The target is a cupin domain protein from Pelotomaculum, possibly a single domain of a longer chain. The site in question is formed mostly by an exposed loop that mixes charged and aromatic side chains.

Target sequence: MMSGDYHFVERILAGKIGYLGQEDLVVEDLEWYPHAKFKGVFQKNMVKGDTNGGKFSCHLVKIEDGFEIGDHIHEGRWELHEVVGGTGLGYMAGRKIVYEPGVTVVVPDSVEHKIVANRGDVYILAKFIPALI

Starting design, a 67-residue minibinder: NLYRIVKRVHRPVQEKLYAQRDKILEAIEKTKSKKGKKALKKQLRRHDQIAEETVQAFPDLLDRLRQ

The two are predicted to dock like this:
């Protein structure tokens, strides 16, 4: 039984990742890996840098209810966050940004940011330029 | 198979790193001096770097071993 706020991520989870000259990846077959730093945060590695010369990576990130990606900086990497499920709160450079489906947030390199899930799980399609992995 | 073995090793390593991180955060919260907090925040950054270096290879390895 799924809530209305999770329709976008449901389509992503049921979808595929297409590659020129390679076999498609099925998103359901990708593993949820725990985040290296933040408890309660998991990611699927949708697009890894080895498919594109390290230019970018794309990760479906889940922040479980009651957890957060704490304040952090990725030096030398820009991030693009596309919210695809749930509702949460983002904090960046003294700004408070509501993370809800349809919101896109641009995080320049060296800008500290935090994301909190406190009203259910939050799903973000996070892109890193250059690739995180 | 090898995939399952590597996955079983990944989880305890990650939980240990989370626990160590929690202890540093608790110490930061309890410390009152600015100098003490600064030193602990440097320790946190070093911990986070080590955590990423230690576990960053697991998802890539697991993906390569998956069938």
């Amino acid at each position: 039984m799924m809530s209305g706020d999770y329709h976008f991520v449901e389509r992503i989870l049921a979808g595929k990742i297409g590659y020129l000259g390679q076999e498609d990846l099925v998103v359901e077959d990708l593993e949820w890996y725990p985040h290296a730093k933040f408890k309660g945060v998991f990611q699927k590695n949708m697009v890894k840098g080895d498919t594109n010369g390290g230019k970018f990576s794309c990760h479906l990130v889940k922040i479980e209810d009651g957890f957060e990606i704490g304040d952090h900086i990725h030096e030398g990497r820009w991030e693009l966050h596309e919210v695809v499920g749930g509702t949460g709160l983002g904090y960046m450079a003294g700004r408070k940004i509501v993370y809800e489906p349809g919101v896109t947030v641009v995080v320049p390199d060296s800008v500290e940011h935090k994301i909190v899930a406190n009203r259910g799980d939050v799903y973000i399609l996070a892109k890193f330029i250059p690739a995180l992995i | 198979n090898l995939y399952r073995i590597v996955k079983r090793v990944h989880r305890p390593v990650q939980e240990k790193l989370y626990a160590q991180r929690d202890k540093i955060l608790e110490a930061i919260e309890k410390t009152k001096s600015k100098k003490g907090k600064k030193a602990l925040k440097k320790q946190l950054r070093r911990h986070d770097q080590i955590a990423e270096e230690t576990v960053q290879a697991f998802p890539d390895l697991l993906d390569r071993l998956r069938q």

The binder laid two helices against the target loop running from Glu31 to Lys39. Each mutant below was made from the baseline, the best design up to that point, and compared with it. All structures and binding effects were computed, and none was measured.

## Mutant 1: E52L/R64M

E52L/R64M was a much poorer predicted binder, with no reliable placement on the target. On the binder's second helix, Glu52 had lain against the target's Lys37 and formed a salt bridge, which leucine cannot make, while Arg64 had no lasting target contact. Either mutation could have caused the drop.

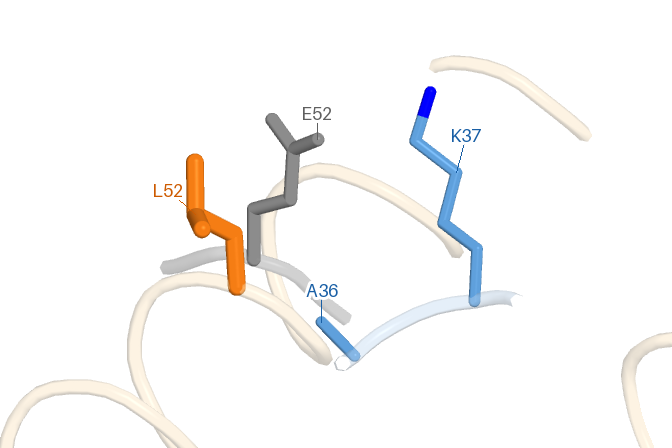
E52L near the target's Ala36 and Lys37, with the old side chain in gray, the new one in orange and target residues in blue. Each close-up shows one of several predicted models, with close polar atoms joined by dashes; only those that persist from model to model count as bonds in the text.

## Mutant 2: E52R/Q56E

E52R/Q56E came out behind in the prediction, and its pose was uncertain. Arginine brought a positive charge to a position facing the target's Lys37, and glutamate added a negative one where Gln56 had touched the target's hydrophobic Ile133. Both were plausible mismatches, and the starting design stayed.

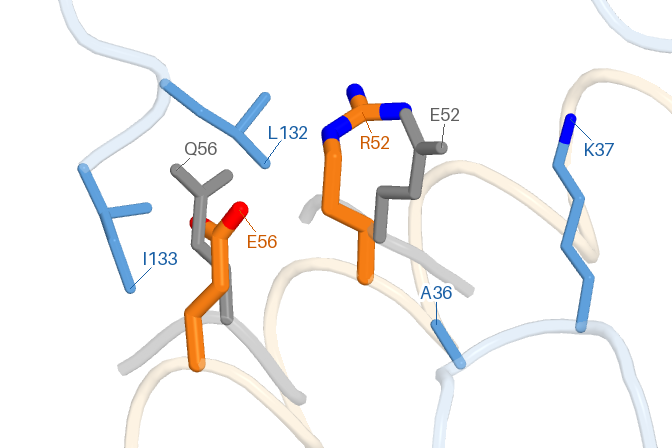
E52R/Q56E with the target's Ala36, Lys37, Leu132 and Ile133.

## Mutant 3: H10E/P59Q

H10E/P59Q was predicted to improve binding greatly and became the baseline. On the first helix, Glu10 rested on the target's Pro34 as histidine had. On the second, Gln59 lost the proline's backbone hydrogen bond to the target's Tyr33, but still leaned on that ring and gained a hydrogen bond to the target's Asn45. Removing a proline may also have steadied the helix, though neither mutation was tested alone.

Other contacts shifted too. The binder's Ala51 and Glu52 settled against the target's Ala36, and Glu52 let go of Lys37, so that salt bridge was evidently dispensable. The binder's Arg21 left the target's Phe38 and sat close to the like charge of Lys37.

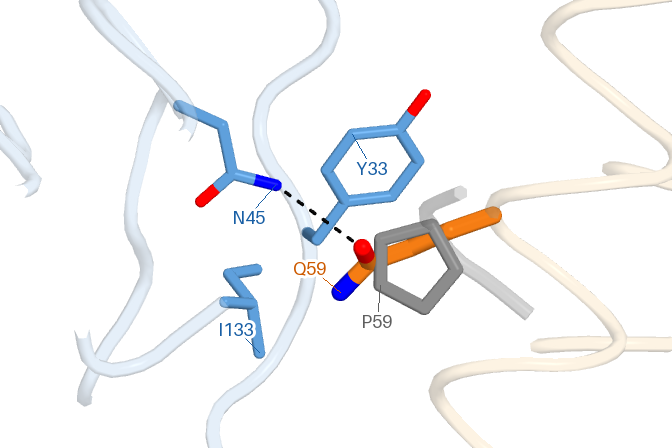
P59Q with the target's Tyr33, Asn45 and Ile133.

## Mutant 4: D48A/Q59L

D48A/Q59L was far less likely to bind, by the model, which found no convincing pose. Alanine removed the binder's negative charge beside the target's Lys37, and leucine could not reproduce the hydrogen bond from Gln59 to the target's Asn45. Losing either polar group may have mattered.

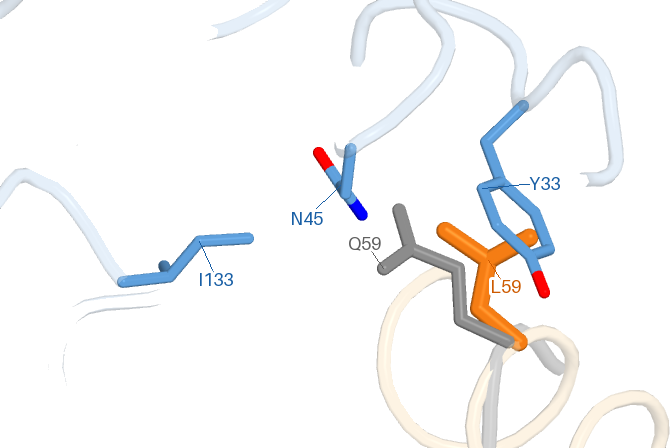
Q59L, laid onto the earlier design's pose, with the target's Tyr33, Asn45 and Ile133.

## Mutant 5: Y3F/E10Q/A51V

Y3F/E10Q/A51V was predicted to be very harmful and could not be placed with confidence. Phenylalanine lacks the hydroxyl with which the binder's Tyr3 had bonded to the target's Glu31. Glutamine neutralized the side chain beside the target's Pro34, and valine put a branched group, less suited to helices, against its Ala36. Their separate effects remained unknown.

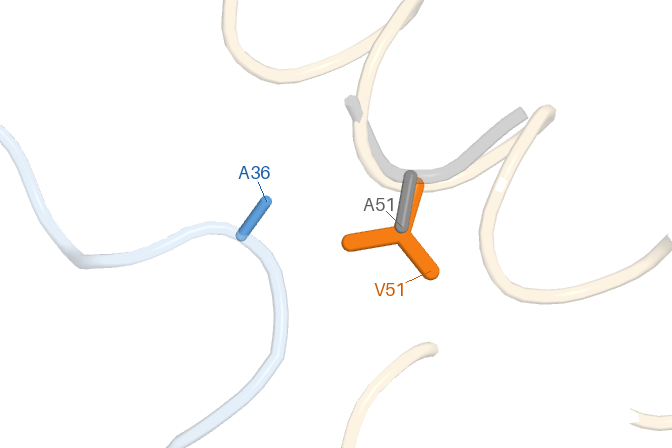
A51V beside the target's Ala36.

## Mutant 6: K7S/Y18F/R21Y

K7S/Y18F/R21Y fell far behind in the prediction, without a dependable pose. Serine could not replace the salt bridge from the binder's Lys7 to the target's Glu31. Tyr18, also on the first helix, had lain across the target's Lys37, Phe38 and Lys39 while hydrogen bonding to the backbone of His35; phenylalanine kept the ring but not the hydroxyl. Any relief from removing Arg21's charge near Lys37 did not rescue the combination.

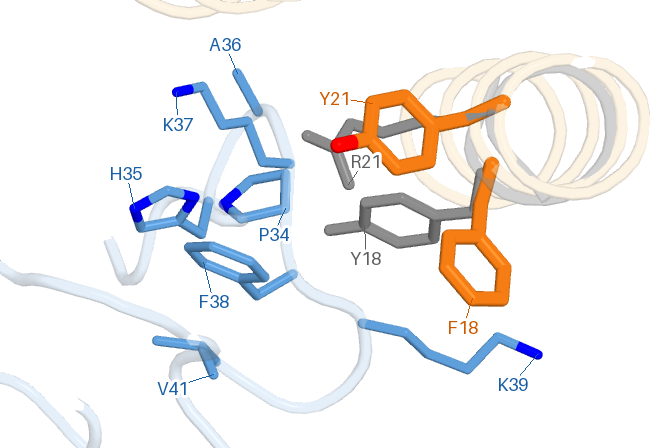
Y18F/R21Y, laid onto the earlier design's pose, with target residues including His35, Lys37, Phe38 and Lys39.

## Mutant 7: Y18E/E52L

Y18E/E52L was predicted to impair binding severely, and no clear binding mode emerged. Glutamate might seem a match for the target's Lys37 and Lys39, but it gave up the broad ring that Tyr18 had spread over them. Leucine also replaced Glu52 beside the target's Ala36, so the loss could not be pinned on position 18.

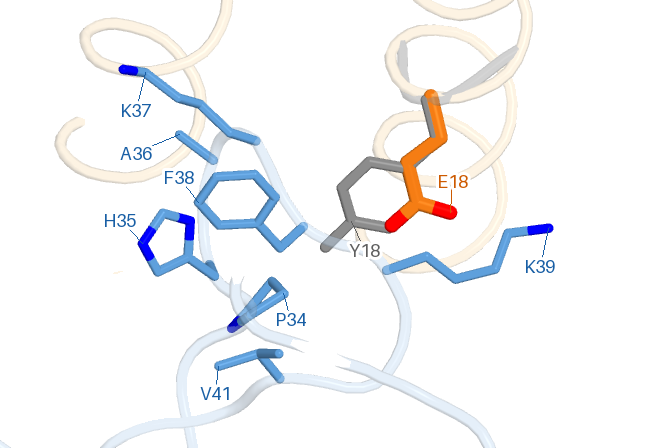
Y18E, laid onto the earlier design's pose, with target residues including His35, Lys37, Phe38 and Lys39.

## Mutant 8: A51V/Q59M

With A51V/Q59M, the design was a far poorer predicted binder and had no trustworthy pose. Methionine has roughly glutamine's reach but no amide to offer the target's Asn45. Valine may again have crowded the target's Ala36.

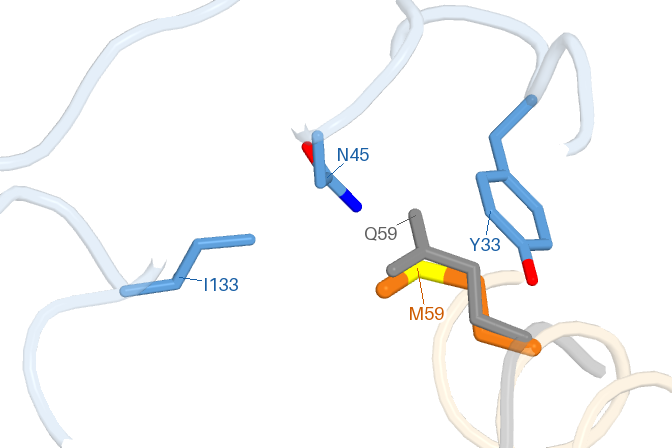
Q59M with the target's Tyr33, Asn45 and Ile133.

## Mutant 9: R21Y/E52D

R21Y/E52D came out far behind in the prediction, its placement unresolved. Tyrosine removed the binder's positive charge next to the target's Lys37, and aspartate kept the charge of Glu52 on a shorter arm beside Ala36. The earlier contacts did not readily explain so large a drop.

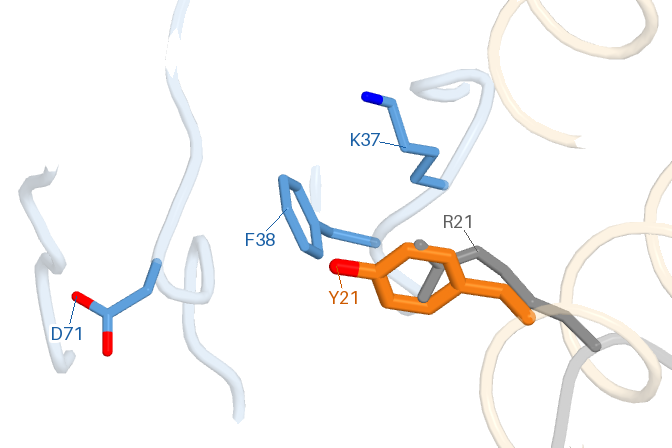
R21Y with the target's Lys37, Phe38 and Asp71.

## Mutant 10: D48Y/Q59F/D63V

D48Y/Q59F/D63V made binding much less likely, by the model, although the binder kept a defined pose. Tyr48 still touched the target's Lys37, and Phe59 lay against its Glu31 and Tyr33 but lost the bond to Asn45. Val63 only grazed Glu31, whereas Asp63 had made a hydrogen bond to Tyr33 and a salt bridge to the target's Lys48.

Elsewhere, the binder's Arg21 gained contacts with the Lys37 backbone and Phe38, and Val55 reached Tyr33. These additions apparently did not make up for the lost polar groups.

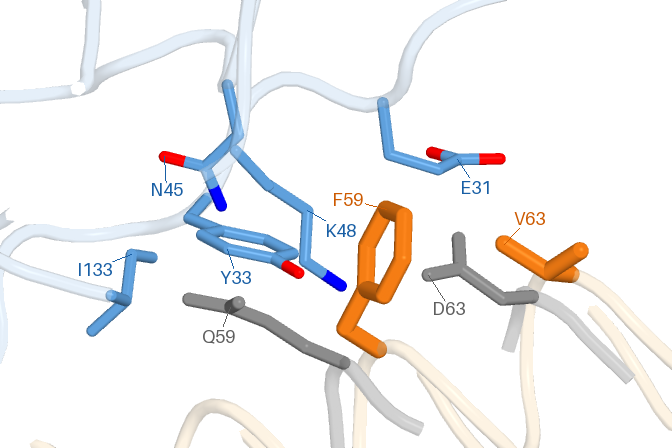
Q59F/D63V with the target's Glu31, Tyr33, Asn45, Lys48 and Ile133.

## Mutant 11: Q14S/Y18R

Q14S/Y18R was predicted to be strongly harmful and left the pose in doubt. Serine was probably too short to match the binder's Gln14, which had touched the target's Pro34 and bonded to the backbone of Ala36. Arginine replaced the Tyr18 ring with a positive charge near the target's Lys37 and Lys39, inviting repulsion.

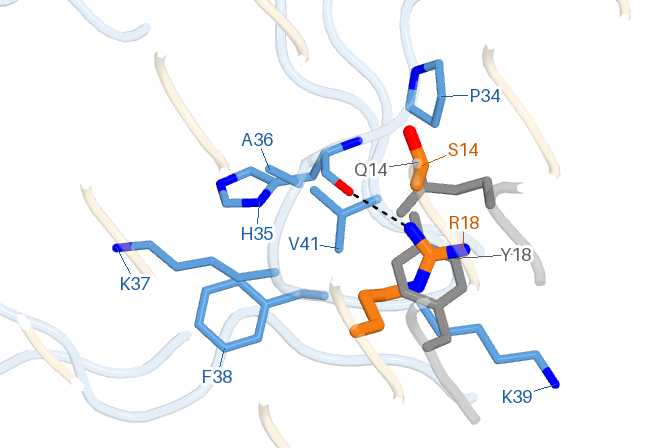
Q14S/Y18R with the target's loop from Pro34 to Lys39, plus Val41.

## Mutant 12: Q14M/E15D/L62I

Q14M/E15D/L62I was a better predicted binder and took over as the baseline. Met14 gave up the backbone hydrogen bond but lay against both Pro34 and Ala36, nonpolar target residues that suit a long hydrophobic side chain. Ile62 met the target's Glu31 and Tyr33, where leucine had only brushed Tyr33. Asp15 made slight contact with the target's Lys39, where glutamate had no steady partner. A closer fit was a reasonable explanation, though the credit could not be divided.

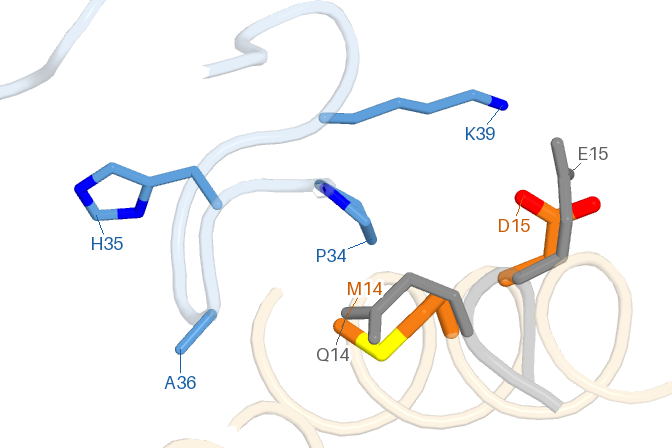
Q14M/E15D with the target's Pro34, His35, Ala36 and Lys39.

## Mutant 13: Y18F/D48N/A51M

The prediction for Y18F/D48N/A51M was far poorer, with no credible pose. The binder lost both the hydroxyl that bonded to the target's His35 backbone and the negative charge beside its Lys37. Methionine also put a much larger side chain against the target's Ala36. Any of these could have unsettled the fit.

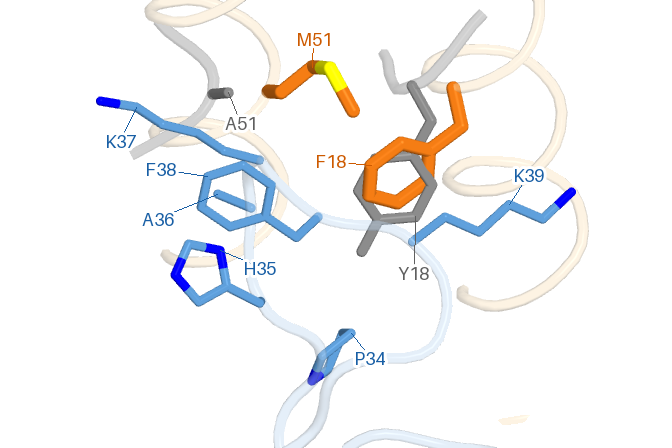
Y18F/A51M with the target's loop from Pro34 to Lys39.

## Mutant 14: D63E/R66K

D63E/R66K was predicted to be helpful, and both mutations were carried forward. Near the end of the second helix, Glu63 kept the hydrogen bond to the target's Tyr33 and added contact with that residue's surface, while losing the salt bridge to Lys48. Lys66 preserved the arginine's hydrogen bond to the target's Asp29 backbone and its contact with Glu31, and added a salt bridge to Glu31. Together, these conservative swaps seemed to fit the start of the loop better.

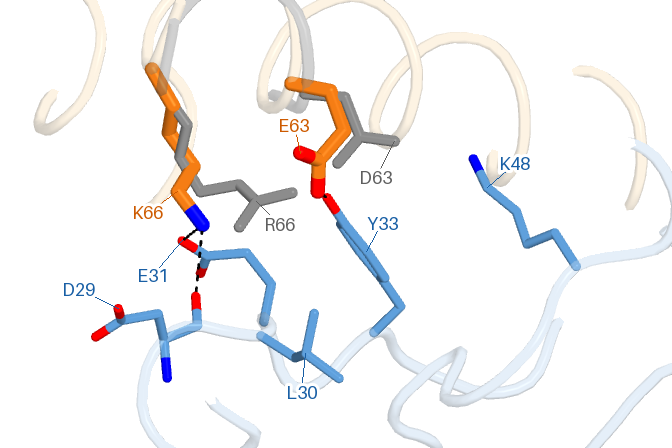
D63E/R66K with the target's Asp29, Leu30, Glu31, Tyr33 and Lys48.

## Mutant 15: I5E/A51S

I5E/A51S was predicted to be harmless but no real gain, so the baseline stood. The binder's position 5 had no steady target contact in either form. Ser51 touched the target's Ala36 as alanine had, suggesting that another small side chain could fit there.

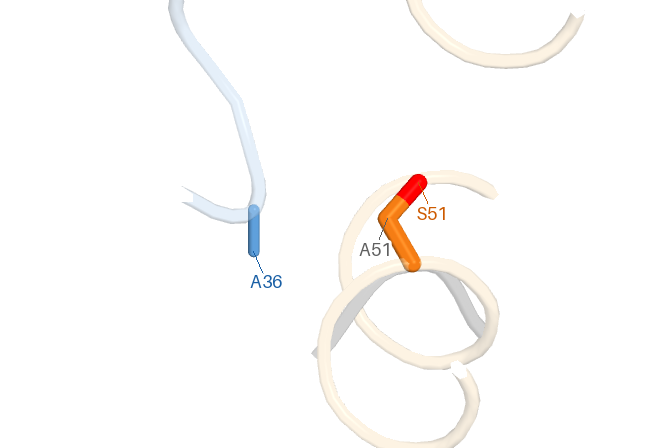
A51S next to the target's Ala36.

## Mutant 16: E26A/A51S

E26A/A51S came out about level in the prediction and was not kept. Neither glutamate nor alanine at the binder's position 26 engaged the target, and Ser51 again preserved the contact with the target's Ala36.

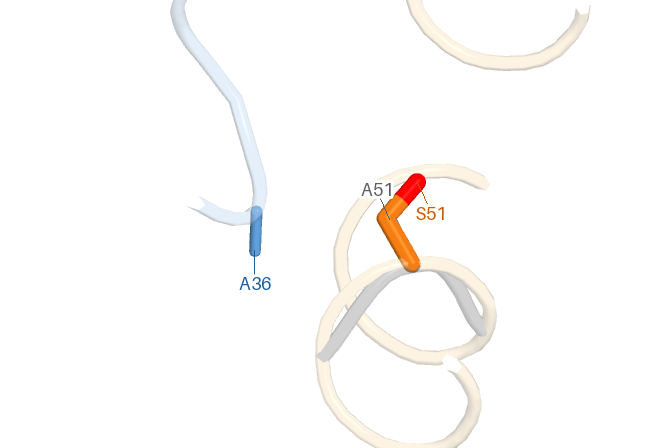
A51S and the target's Ala36.

## Mutant 17: R4N/P12R/V55A

R4N/P12R/V55A left predicted binding about the same, and the baseline was retained. The binder's positions 4 and 12 made no lasting target contact before or after, and Ala55 still reached the target's Ala36. The binder's Ala51 lost its contact with Ala36, while Lys7 gained a hydrogen bond to the target's Trp32 backbone.

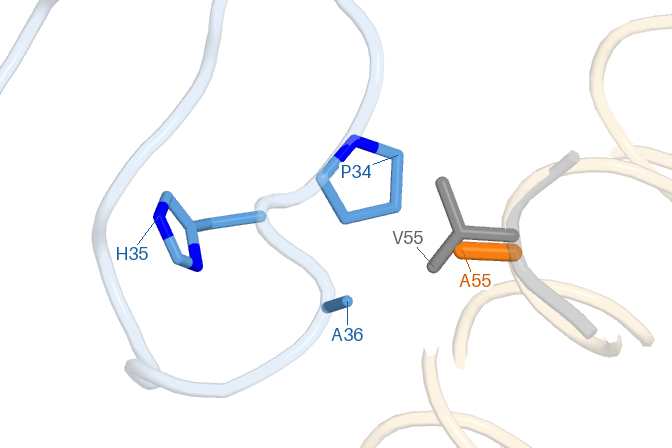
V55A with the target's Pro34, His35 and Ala36.

## What the target wants

The best design was mutant 14, carrying H10E/Q14M/E15D/P59Q/L62I/D63E/R66K. It was a far better predicted binder than the start, with a confidently modelled interface.

Final sequence: NLYRIVKRVERPVMDKLYAQRDKILEAIEKTKSKKGKKALKKQLRRHDQIAEETVQAFQDLIERLKQ

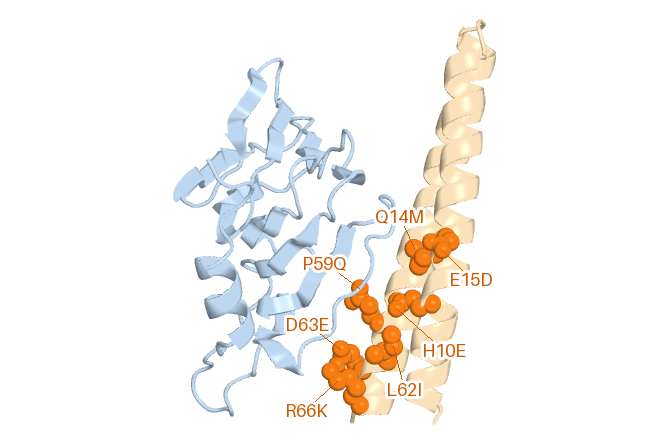
The final complex, with the target in pale blue, the binder in pale orange and side chains that differ from the start as orange spheres.

Since mutations always came in groups, the preferences at single positions were inferences. The predictions favored surrounding the target's Glu31 with a hydrogen bond donor at binder position 3 and lysines at 7 and 66. Around the target's Tyr33, they favored hydrophobic Ile62, Glu63 as a hydrogen bond acceptor, and Gln59, whose amide also reached Asn45.

Along the rest of the loop, they favored Glu10 on the target's Pro34, a long nonpolar side chain at 14 across Pro34 and Ala36, and a small one at 51. Position 55 tolerated valine or alanine. Tyr18 supplied both a ring for Lys37 through Lys39 and a hydroxyl for the His35 backbone, and acidic Asp48 sat beside Lys37.

The predictions argued against hydrophobic replacements for Gln59 and against bulk at 51. Every mutant that replaced Tyr18, Arg21, Asp48 or Glu52 also came out behind, so these are best kept, even Arg21 with its like charge beside the target's Lys37.